Designing a helical minibinder against a greasy helical face on a microsporidian TRAPP subunit

The target is a trafficking protein particle (TRAPP) complex subunit from Tubulinosematidae, a family of microsporidia. TRAPP complexes help direct vesicle traffic inside cells. All the structures and binding effects below are calculated, none is measured, so whether any of these designs really binds is unknown.

The target chain is: MISSSFLSFFISEIIQEMIIKSLPIEKSLHTLGRKIAPYLIELYEFNRDIDLDSLIYKITYIFLPHIFTTTRKISKRENIYFISENVPLIMSYMSIPSEGFSADALIAGIIERVINVTGYECNVNAYTAPENGFPRKTIYSIEIIHKEIKELF

The starting binder, a 68-residue helical minibinder, is: MRRRRRKADSVRLIVIILRAYAEMENDEYVANASDEELAAIIRAAERTPNGERPAARFLLRLARKYRD

Backbone model:
């Protein structure tokens, strides 16, 4: 309980710094998430997969739950994967209201970087999609742009 | 059981975020304190009523002030 609230206070303080500096908050959080991901890959022994469906499954059901214990579902429409989260972790612990942004952009940046490291160029965005019983439901859209071989770190 | 795992993961995650933010903010990594010393600050803040917000601010100042 208390360490989870510290995470929310810490993220809130970072957001306040971004507000003071007049930075684009969602983009800045997304960038921060991209910088966090390499440390998480190293820490939790995440290994790359060779096909995209397996990669998204591993991110959703193996990688993210090691870090965040919330429940998620995958869906796909055309070339876009969606990961839905009825009770997003960061929003569950955050006490400071968002002003026109989603703090889950941090998680979107993490997901995007993990996919990049395994050899795919993509865009990952977080959207709030309220639903009865789940007013903070978040959807991460994962649009795959193209496959390429990139550095692994 | 899940509460204990989540608490330990949160402390470790905060340290990771701090170091990544320091790199993003200043393009340099800084903290003269070890990961264990940073974790101790976080844990002490958890035990102190209303200590969490001041500790978060102190950690962010450390990231900027002690860059290499």
């Amino acid at each position: 309980m208390i360490s989870s609230s510290f995470l929310s206070f810490f993220i809130s303080e970072i957001i306040q710094e971004m507000i003071i500096k007049s930075l684009p908050i969602e983009k800045s959080l997304h960038t921060l998430g991209r910088k966090i991901a390499p440390y998480l890959i190293e820490l939790y022994e995440f290994n790359r997969d060779i096909d995209l469906d397996s990669l998204i499954y591993k991110i959703t059901y193996i990688f993210l739950p090691h870090i965040f214990t919330t429940t998620r579902k995958i869906s796909k429409r055309e070339n876009i994967y969606f990961i839905s989260e009825n009770v997003p972790l960061i929003m569950s612990y955050m006490s400071i209201p968002s002003e026109g942004f989603s703090a889950d952009a941090l998680i979107a940046g993490i997901i995007e970087r993990v996919i990049n490291v395994t050899g795919y160029e993509c865009n990952v965005n977080a959207y709030t999609a309220p639903e009865n019983g789940f007013p903070r439901k978040t959807i991460y859209s994962i649009e795959i742009i193209h496959k390429e071989i990139k550095e692994l770190f | 059981m899940r509460r204990r795992r989540r608490k330990a993961d949160s402390v470790r995650l905060i340290v990771i975020i701090l170091r990544a933010y320091a790199e993003m903010e200043n393009d340099e990594y800084v903290a003269n304190a070890s990961d264990e010393e940073l974790a101790a600050i976080i844990r002490a803040a958890e035990r102190t009523p209303n200590g969490e917000r001041p500790a978060a601010r102190f950690l962010l100042r450390l990231a900027r002030k002690y860059r290499d």

The chemical problem is a mixed surface. The target's N-terminal segment offers I2, F6, L7, F9 and F10, and further helices add I14, L32, I36, L40 and L43. That is a lot of exposed grease, and it wants to be covered. Around it sit groups that want polar or charged partners: E13, E17, K21, K35, Y39, Y44 and the serines S3 and S5. The starting binder lays helix 1 along much of this surface, while helices 3 and 4 cover the phenylalanines. In the model, its R53 and R57 pair with the target's E13, its R64 with E17, and its E25 with K21. The question at each position is which kind of side chain the local surroundings will accept. Each mutant below is built on the current lead, which at first is the starting design.

1. The first mutant carries I17T. I17 sits mid-way along the binder's helix 1 and packs on the target's F10 and I36. For the binder carrying I17T, association with the target is predicted to be on par with the current lead, so the lead stays as it is. T17 still packs on F10 and I36. Nearby, the binder's I16 now reaches I36, E52 hydrogen-bonds to S3 and A56 touches F9. Threonine is more polar than isoleucine but keeps a methyl group, which may be enough to hold this contact.

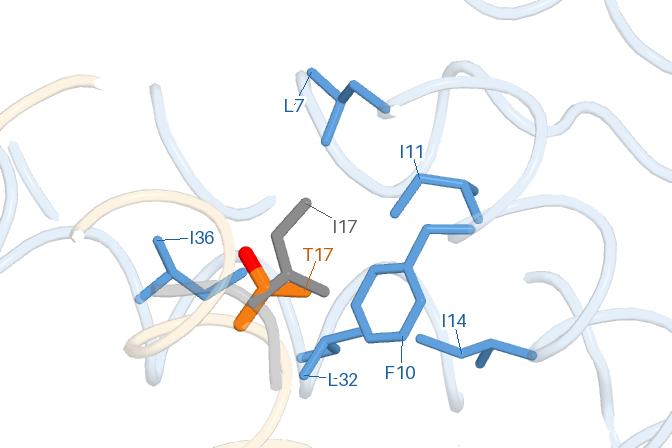
Close-up of I17T, with the old side chain in gray, the new one in orange and target residues including F10, L32 and I36 in blue. Dashes in these pictures mark polar contacts in a single prediction; the description keeps to bonds found in a majority of the models.

2. Next is L18D, one residue further along helix 1. L18 packs on the target's F10. Against the target, the L18D mutant is predicted to perform far worse than the current lead, and the change is dropped. The model gives no trustworthy placement for this complex, so there are no new contacts to read. The likely reason is simple: a negatively charged side chain replaces a greasy one beside a phenylalanine.

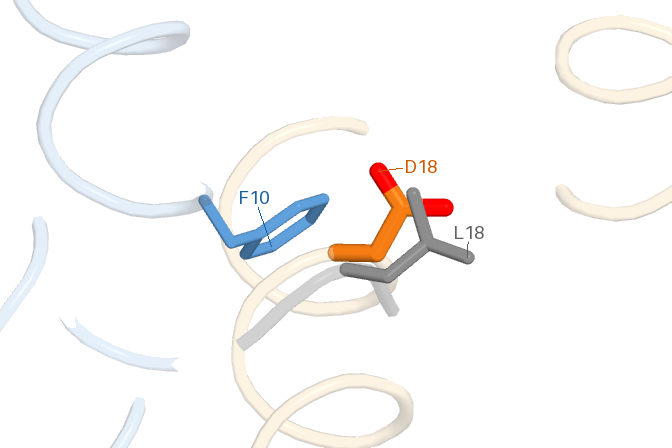
Close-up of L18D beside the target's F10.

3. This mutant carries L13H. L13, near the start of helix 1, packs on the target's L7 and I67. Predicted binding to the target shows a gain over the current lead, so H13 is carried forward. H13 gives up L7, keeps I67 and adds a hydrogen bond to Y44. Elsewhere, the binder's R19 packs on Y39, E52 hydrogen-bonds to S3 and A56 touches F9. Histidine probably suits this spot because it is both aromatic and polar, so it can pack and still satisfy a tyrosine.

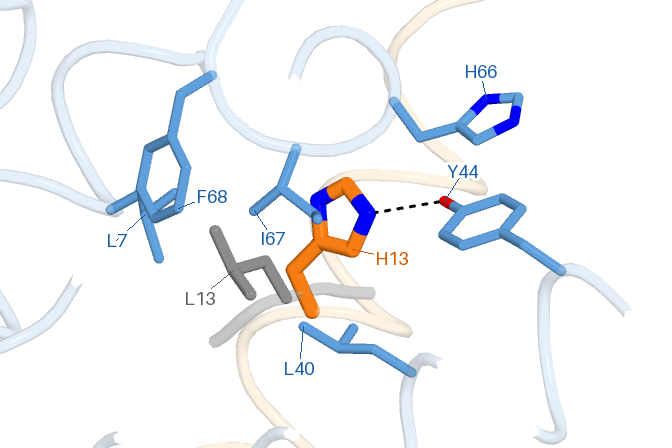
Close-up of L13H near the target's L7, Y44 and I67.

4. Here the change is I16Y. In the current lead, I16 packs from helix 1 on the target's I36, Y39 and L40. The I16Y mutant's affinity for the target is estimated to be far lower than that of the current lead, which stays unchanged. Y16 touches Y39 and L43 but no longer I36 or L40, and the binder's M24 loses its contact with S28. A plausible reason is size: the tyrosine ring is much bulkier than the isoleucine it replaces.

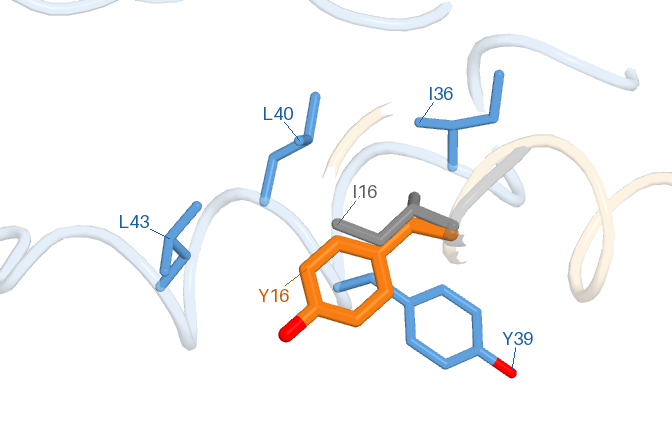
Close-up of I16Y among the target's I36, Y39, L40 and L43.

5. The same position is changed again, this time to I16M. The residue being replaced is still I16, with its contacts to the target's I36, Y39 and L40. For the binder carrying I16M, association with the target is predicted to be disfavored relative to the current lead, and isoleucine stays. M16 packs on Y39, L40 and L43, so it swaps I36 for L43. The count of neighbors hardly explains the loss. Perhaps a long, flexible side chain simply fits less well here than a compact, branched one.

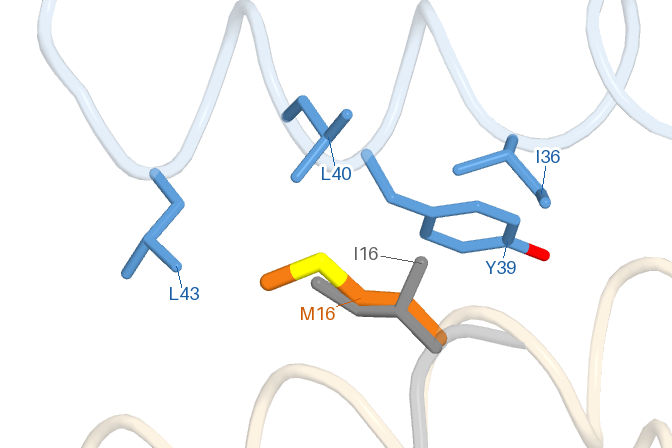
Close-up of I16M among the target's I36, Y39, L40 and L43.

6. This mutant carries M24T. M24 lies towards the far end of helix 1 and packs on the target's S28, L32 and K35. Against the target, the M24T mutant is predicted to perform worse than the current lead, so M24 remains. T24 packs only on K35. Threonine is much shorter than methionine, which likely leaves S28 and L32 out of reach.

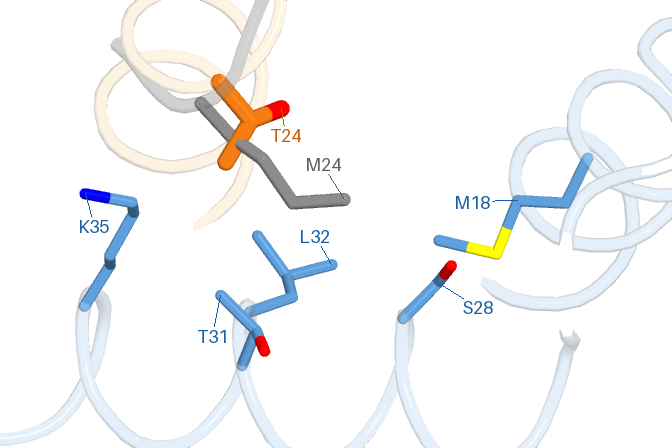
Close-up of M24T near the target's S28, L32 and K35.

7. Now L18I, a swap between two greasy side chains of the same size. L18 packs on the target's F10. Predicted binding to the target shows a loss relative to the current lead, and leucine stays. I18 still packs on F10, but on helix 4 the binder's E52 loses its hydrogen bonds to S3 and S5, and A56 loses F6. Since greasiness barely changes, the different branching of the side chain is the likelier cause.

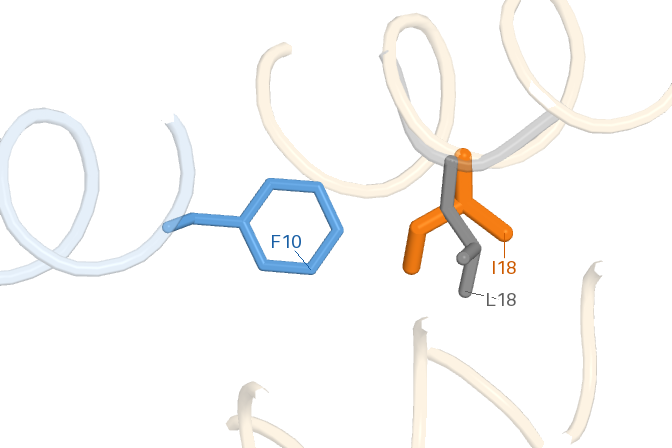
Close-up of L18I beside the target's F10.

8. This mutant combines three changes: S10L, H13Y and E23N. S10, in the loop before helix 1, packs on the target's I2. H13 packs on I67 and hydrogen-bonds to Y44. E23 packs on Y39 and hydrogen-bonds to it. The triple mutant's affinity for the target is estimated to be close to that of the current lead, and none of the three is carried forward. L10 spreads over I2, S3 and S4. Y13 packs on L40, L43, H66 and I67, and hydrogen-bonds to Y44 and to the backbone of H66. The binder's R6 also gains hydrogen bonds, to S4 and to the backbone of H66. N23, however, has no steady contact with the target. The gains and that loss may cancel, but this mutant can't say what each change contributes.

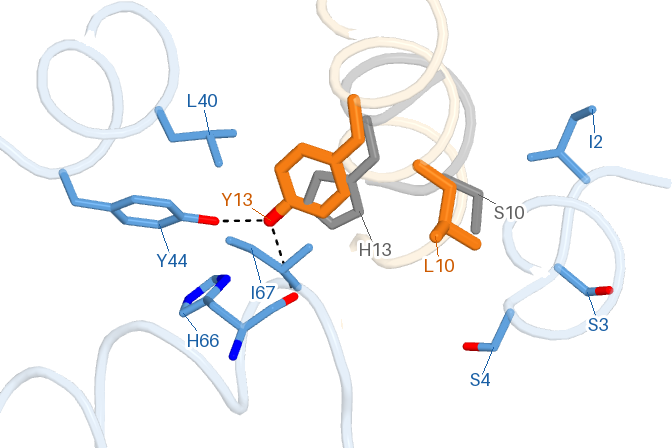
Close-up of S10L and H13Y near the target's I2, S4, Y44, H66 and I67.

9. The change here is I14A. I14 sits on helix 1 and packs on the target's F6, L7 and F10. For the binder carrying I14A, association with the target is predicted to be on par with the current lead, so I14 stays. A14 only grazes L7 and F10. Other binder residues shift: E46 packs on F6, A56 on I14 of the target, and R57 forms a salt bridge with E17. Against that, I17 loses I36, and Y21 and E52 lose their hydrogen bonds to E17 and S3. Those new contacts may make up for the smaller side chain, though the balance is hard to read.

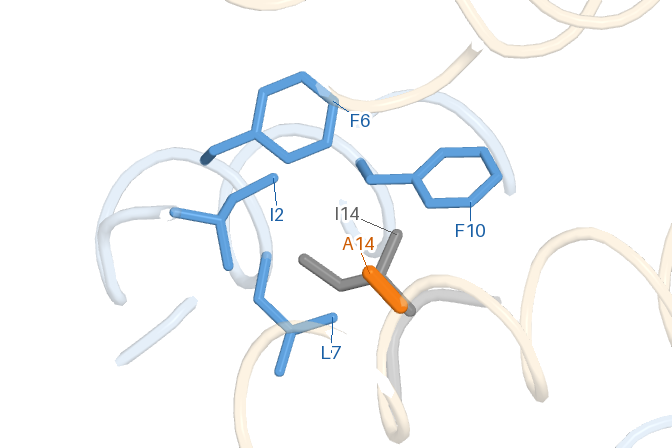
Close-up of I14A near the target's I2, F6, L7 and F10.

10. L18D appears again, now on a lead that carries H13. As before, L18 packs on the target's F10. Against the target, the L18D mutant is predicted to perform far worse than the current lead, which is unchanged. Again the model offers no reliable placement, so the contacts can't be compared. The inference from mutant 2 holds on this background too: a negative charge is a poor substitute for grease next to F10.

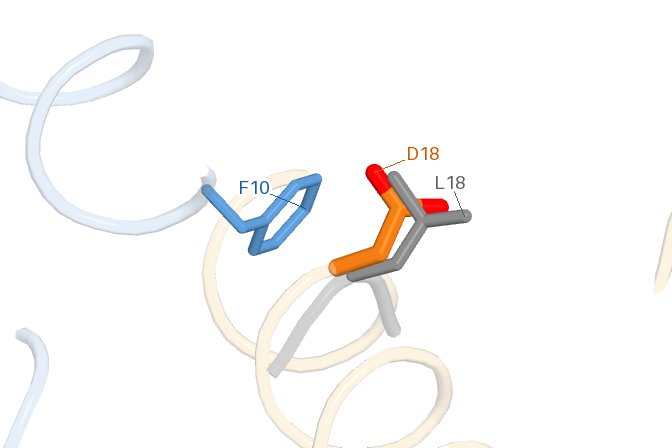
Close-up of L18D beside the target's F10, on the lead that carries H13.

11. This mutant carries H13Y on its own. H13 packs on the target's I67 and hydrogen-bonds to Y44. Predicted binding to the target shows a loss relative to the current lead, so histidine stays. Y13 keeps the bond to Y44 and packs on L40, L43, H66 and I67, which looks richer locally. But the binder's E52 loses its hydrogen bond to S3, and A56 loses F6 and F9. The bigger ring may cost more across the interface than it earns on the spot. In mutant 8 the same tyrosine comes out level, so S10L and E23N may offset the cost between them.

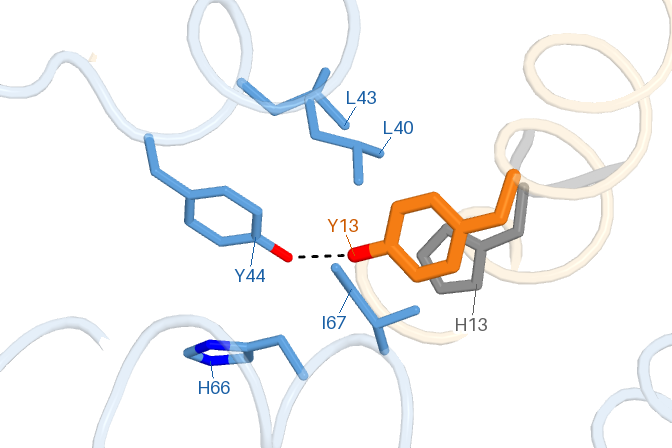
Close-up of H13Y among the target's L40, L43, Y44, H66 and I67.

12. Three changes come together here: K7D, A20G and E52P. K7, in the N-terminal loop, packs on the target's M1. A20, on helix 1, packs on K35 and I36. E52, on helix 4, hydrogen-bonds to S3 and S5 and packs on F6 and F9. The triple mutant's affinity for the target is estimated to be lower than that of the current lead, and all three changes are dropped. D7 makes no steady contact, G20 only brushes L32, K35 and I36, and P52 keeps the phenylalanines but loses both hydrogen bonds. The binder's I17 and R19 also lose I36 and Y39. Contacts thin out at all three sites, which probably explains the drop, but the blame can't be divided.

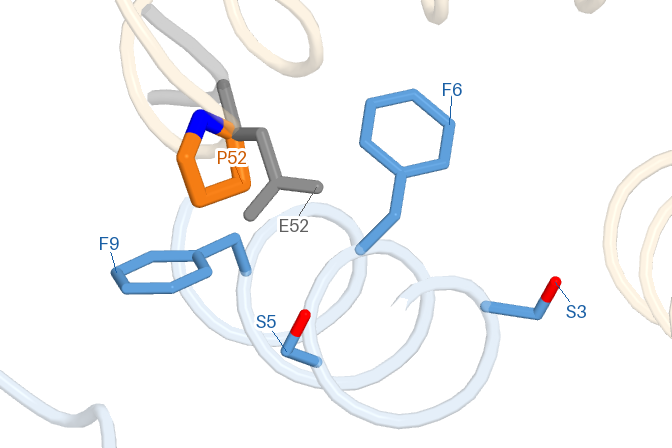
Close-up of E52P near the target's S3, S5, F6 and F9.

13. Position 24 returns with M24Y. M24 packs on the target's S28, L32 and K35. For the binder carrying M24Y, association with the target is predicted to be favored over the current lead, so Y24 is carried forward. Y24 packs on M18, S28, T31 and K35 and hydrogen-bonds to S28, giving up L32. The binder's I17 also picks up L7. A large aromatic ring probably covers this patch better than methionine does, in line with the poor showing of the short threonine in mutant 6.

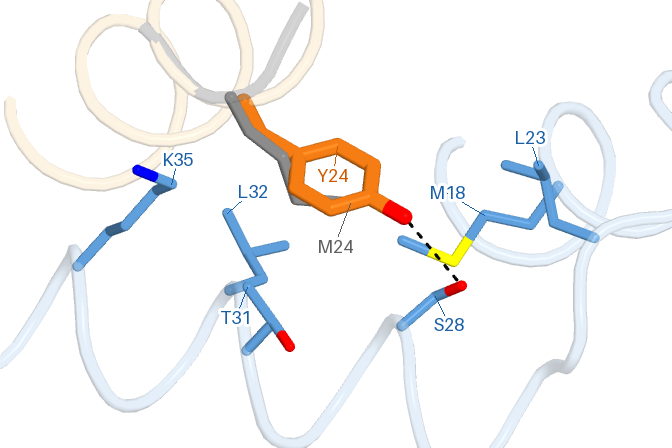
Close-up of M24Y among the target's M18, S28, T31, L32 and K35.

14. This mutant carries S10I. S10 packs on the target's I2 from the loop before helix 1. Against the target, the S10I mutant is predicted to perform on par with the current lead, so serine stays. I10 packs on I2 and S3, while the binder's I14 loses L7. The small gain and small loss may balance.

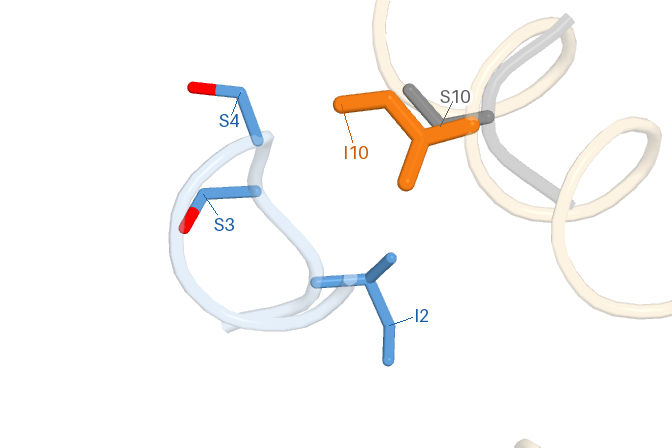
Close-up of S10I near the target's I2, S3 and S4.

15. Three changes again: D9L, Y24F and E46V. D9, in the loop before helix 1, only grazes the target's Y44. Y24 packs on M18, S28, T31 and K35 and hydrogen-bonds to S28. E46, on helix 3, packs on M1 and I2 and hydrogen-bonds to their backbone. Predicted binding to the target shows a gain over the current lead, and all three changes are carried forward. L9 packs on I2 and L7, and its backbone hydrogen-bonds with that of I2. F24 loses the bond to S28 but adds L23 to its packing. V46 swaps M1 and I2 for F6. The binder's A8 now touches M1, and H13 also packs on L43 and Y44, while I17 loses L7 and I11, and I42 loses I2. More grease against a greasy surface is the likely theme, but the three changes are never separated.

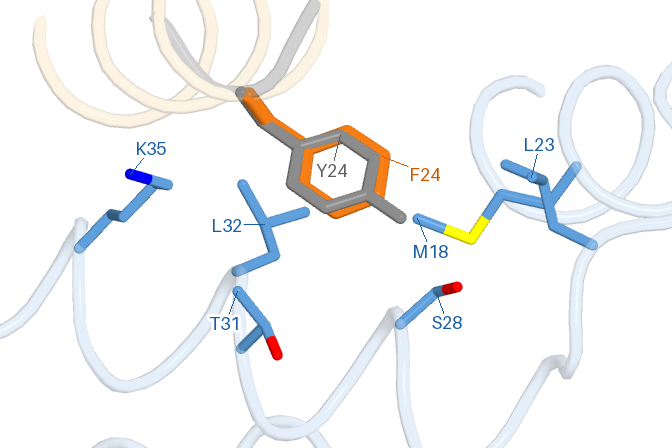
Close-up of Y24F among the target's M18, L23, S28, T31 and K35.

16. The last mutant carries R6H. R6, in the N-terminal loop, has no steady contact with the target. The R6H mutant's affinity for the target is estimated to be close to that of the current lead, so arginine stays. H6 has no steady contact either, which fits a position that does little at this interface.

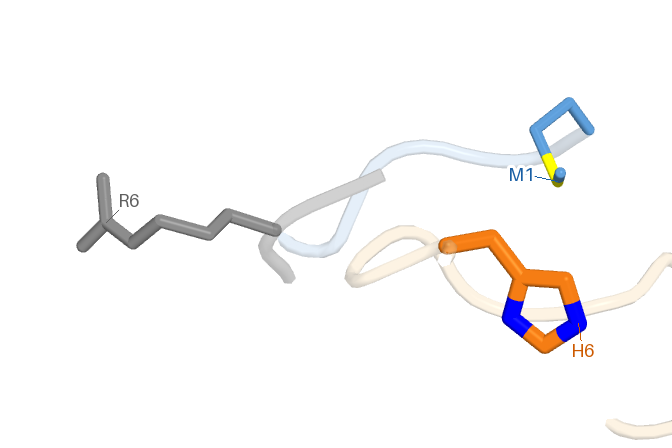
Close-up of R6H near the target's M1, with the old binder laid onto the new pose.

The best design overall is therefore the lead set by mutant 15. It differs from the start by D9L, L13H, M24F (reached through tyrosine) and E46V, and it is predicted to bind far better than the starting design.

The final binder is: MRRRRRKALSVRHIVIILRAYAEFENDEYVANASDEELAAIIRAAVRTPNGERPAARFLLRLARKYRD

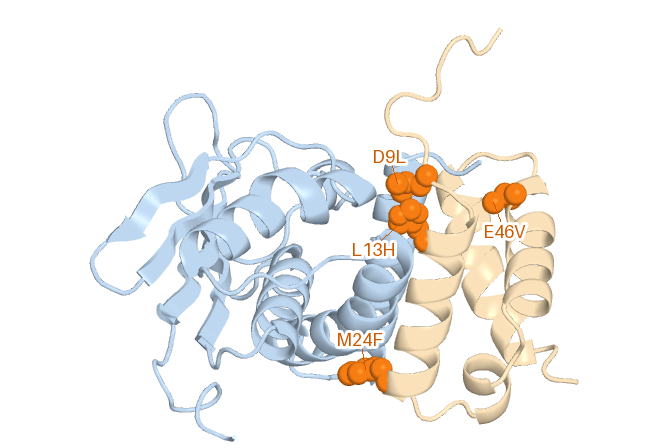
The whole final complex, with the target in pale blue, the binder in pale orange and the side chains that differ from the start as orange spheres.

So what does this target want from a binder? The predictions favor a greasy helix 1 with its polar groups placed selectively. Position 18 is the strictest: keep leucine against F10, since isoleucine is predicted to be worse and aspartate far worse. Position 16 wants isoleucine against Y39 and L40, not methionine and especially not tyrosine. Position 13 favors histidine, which packs on I67 and bonds to Y44, over both leucine and tyrosine. Position 24 wants a large aromatic that covers M18, S28, T31 and K35. Tyrosine beats methionine there and threonine falls short, while phenylalanine is seen only alongside other changes.

Leucine at 9 and valine at 46 look promising near I2, L7 and F6, but they share their credit with F24. Positions 10, 14 and 17 tolerate the single changes tried, so they are less useful places to look for gains. On helix 4, E52 bonds to S3 and S5, and it seems prudent to keep it, although its loss is tested only in company. The arginines facing E13 and E17, and E25 facing K21, are sensible charge pairings that no mutant here tests. Above all, avoid putting a negative charge against F10, and don't judge a change by its local contacts alone: Y13 gains neighbors and is still predicted to bind worse.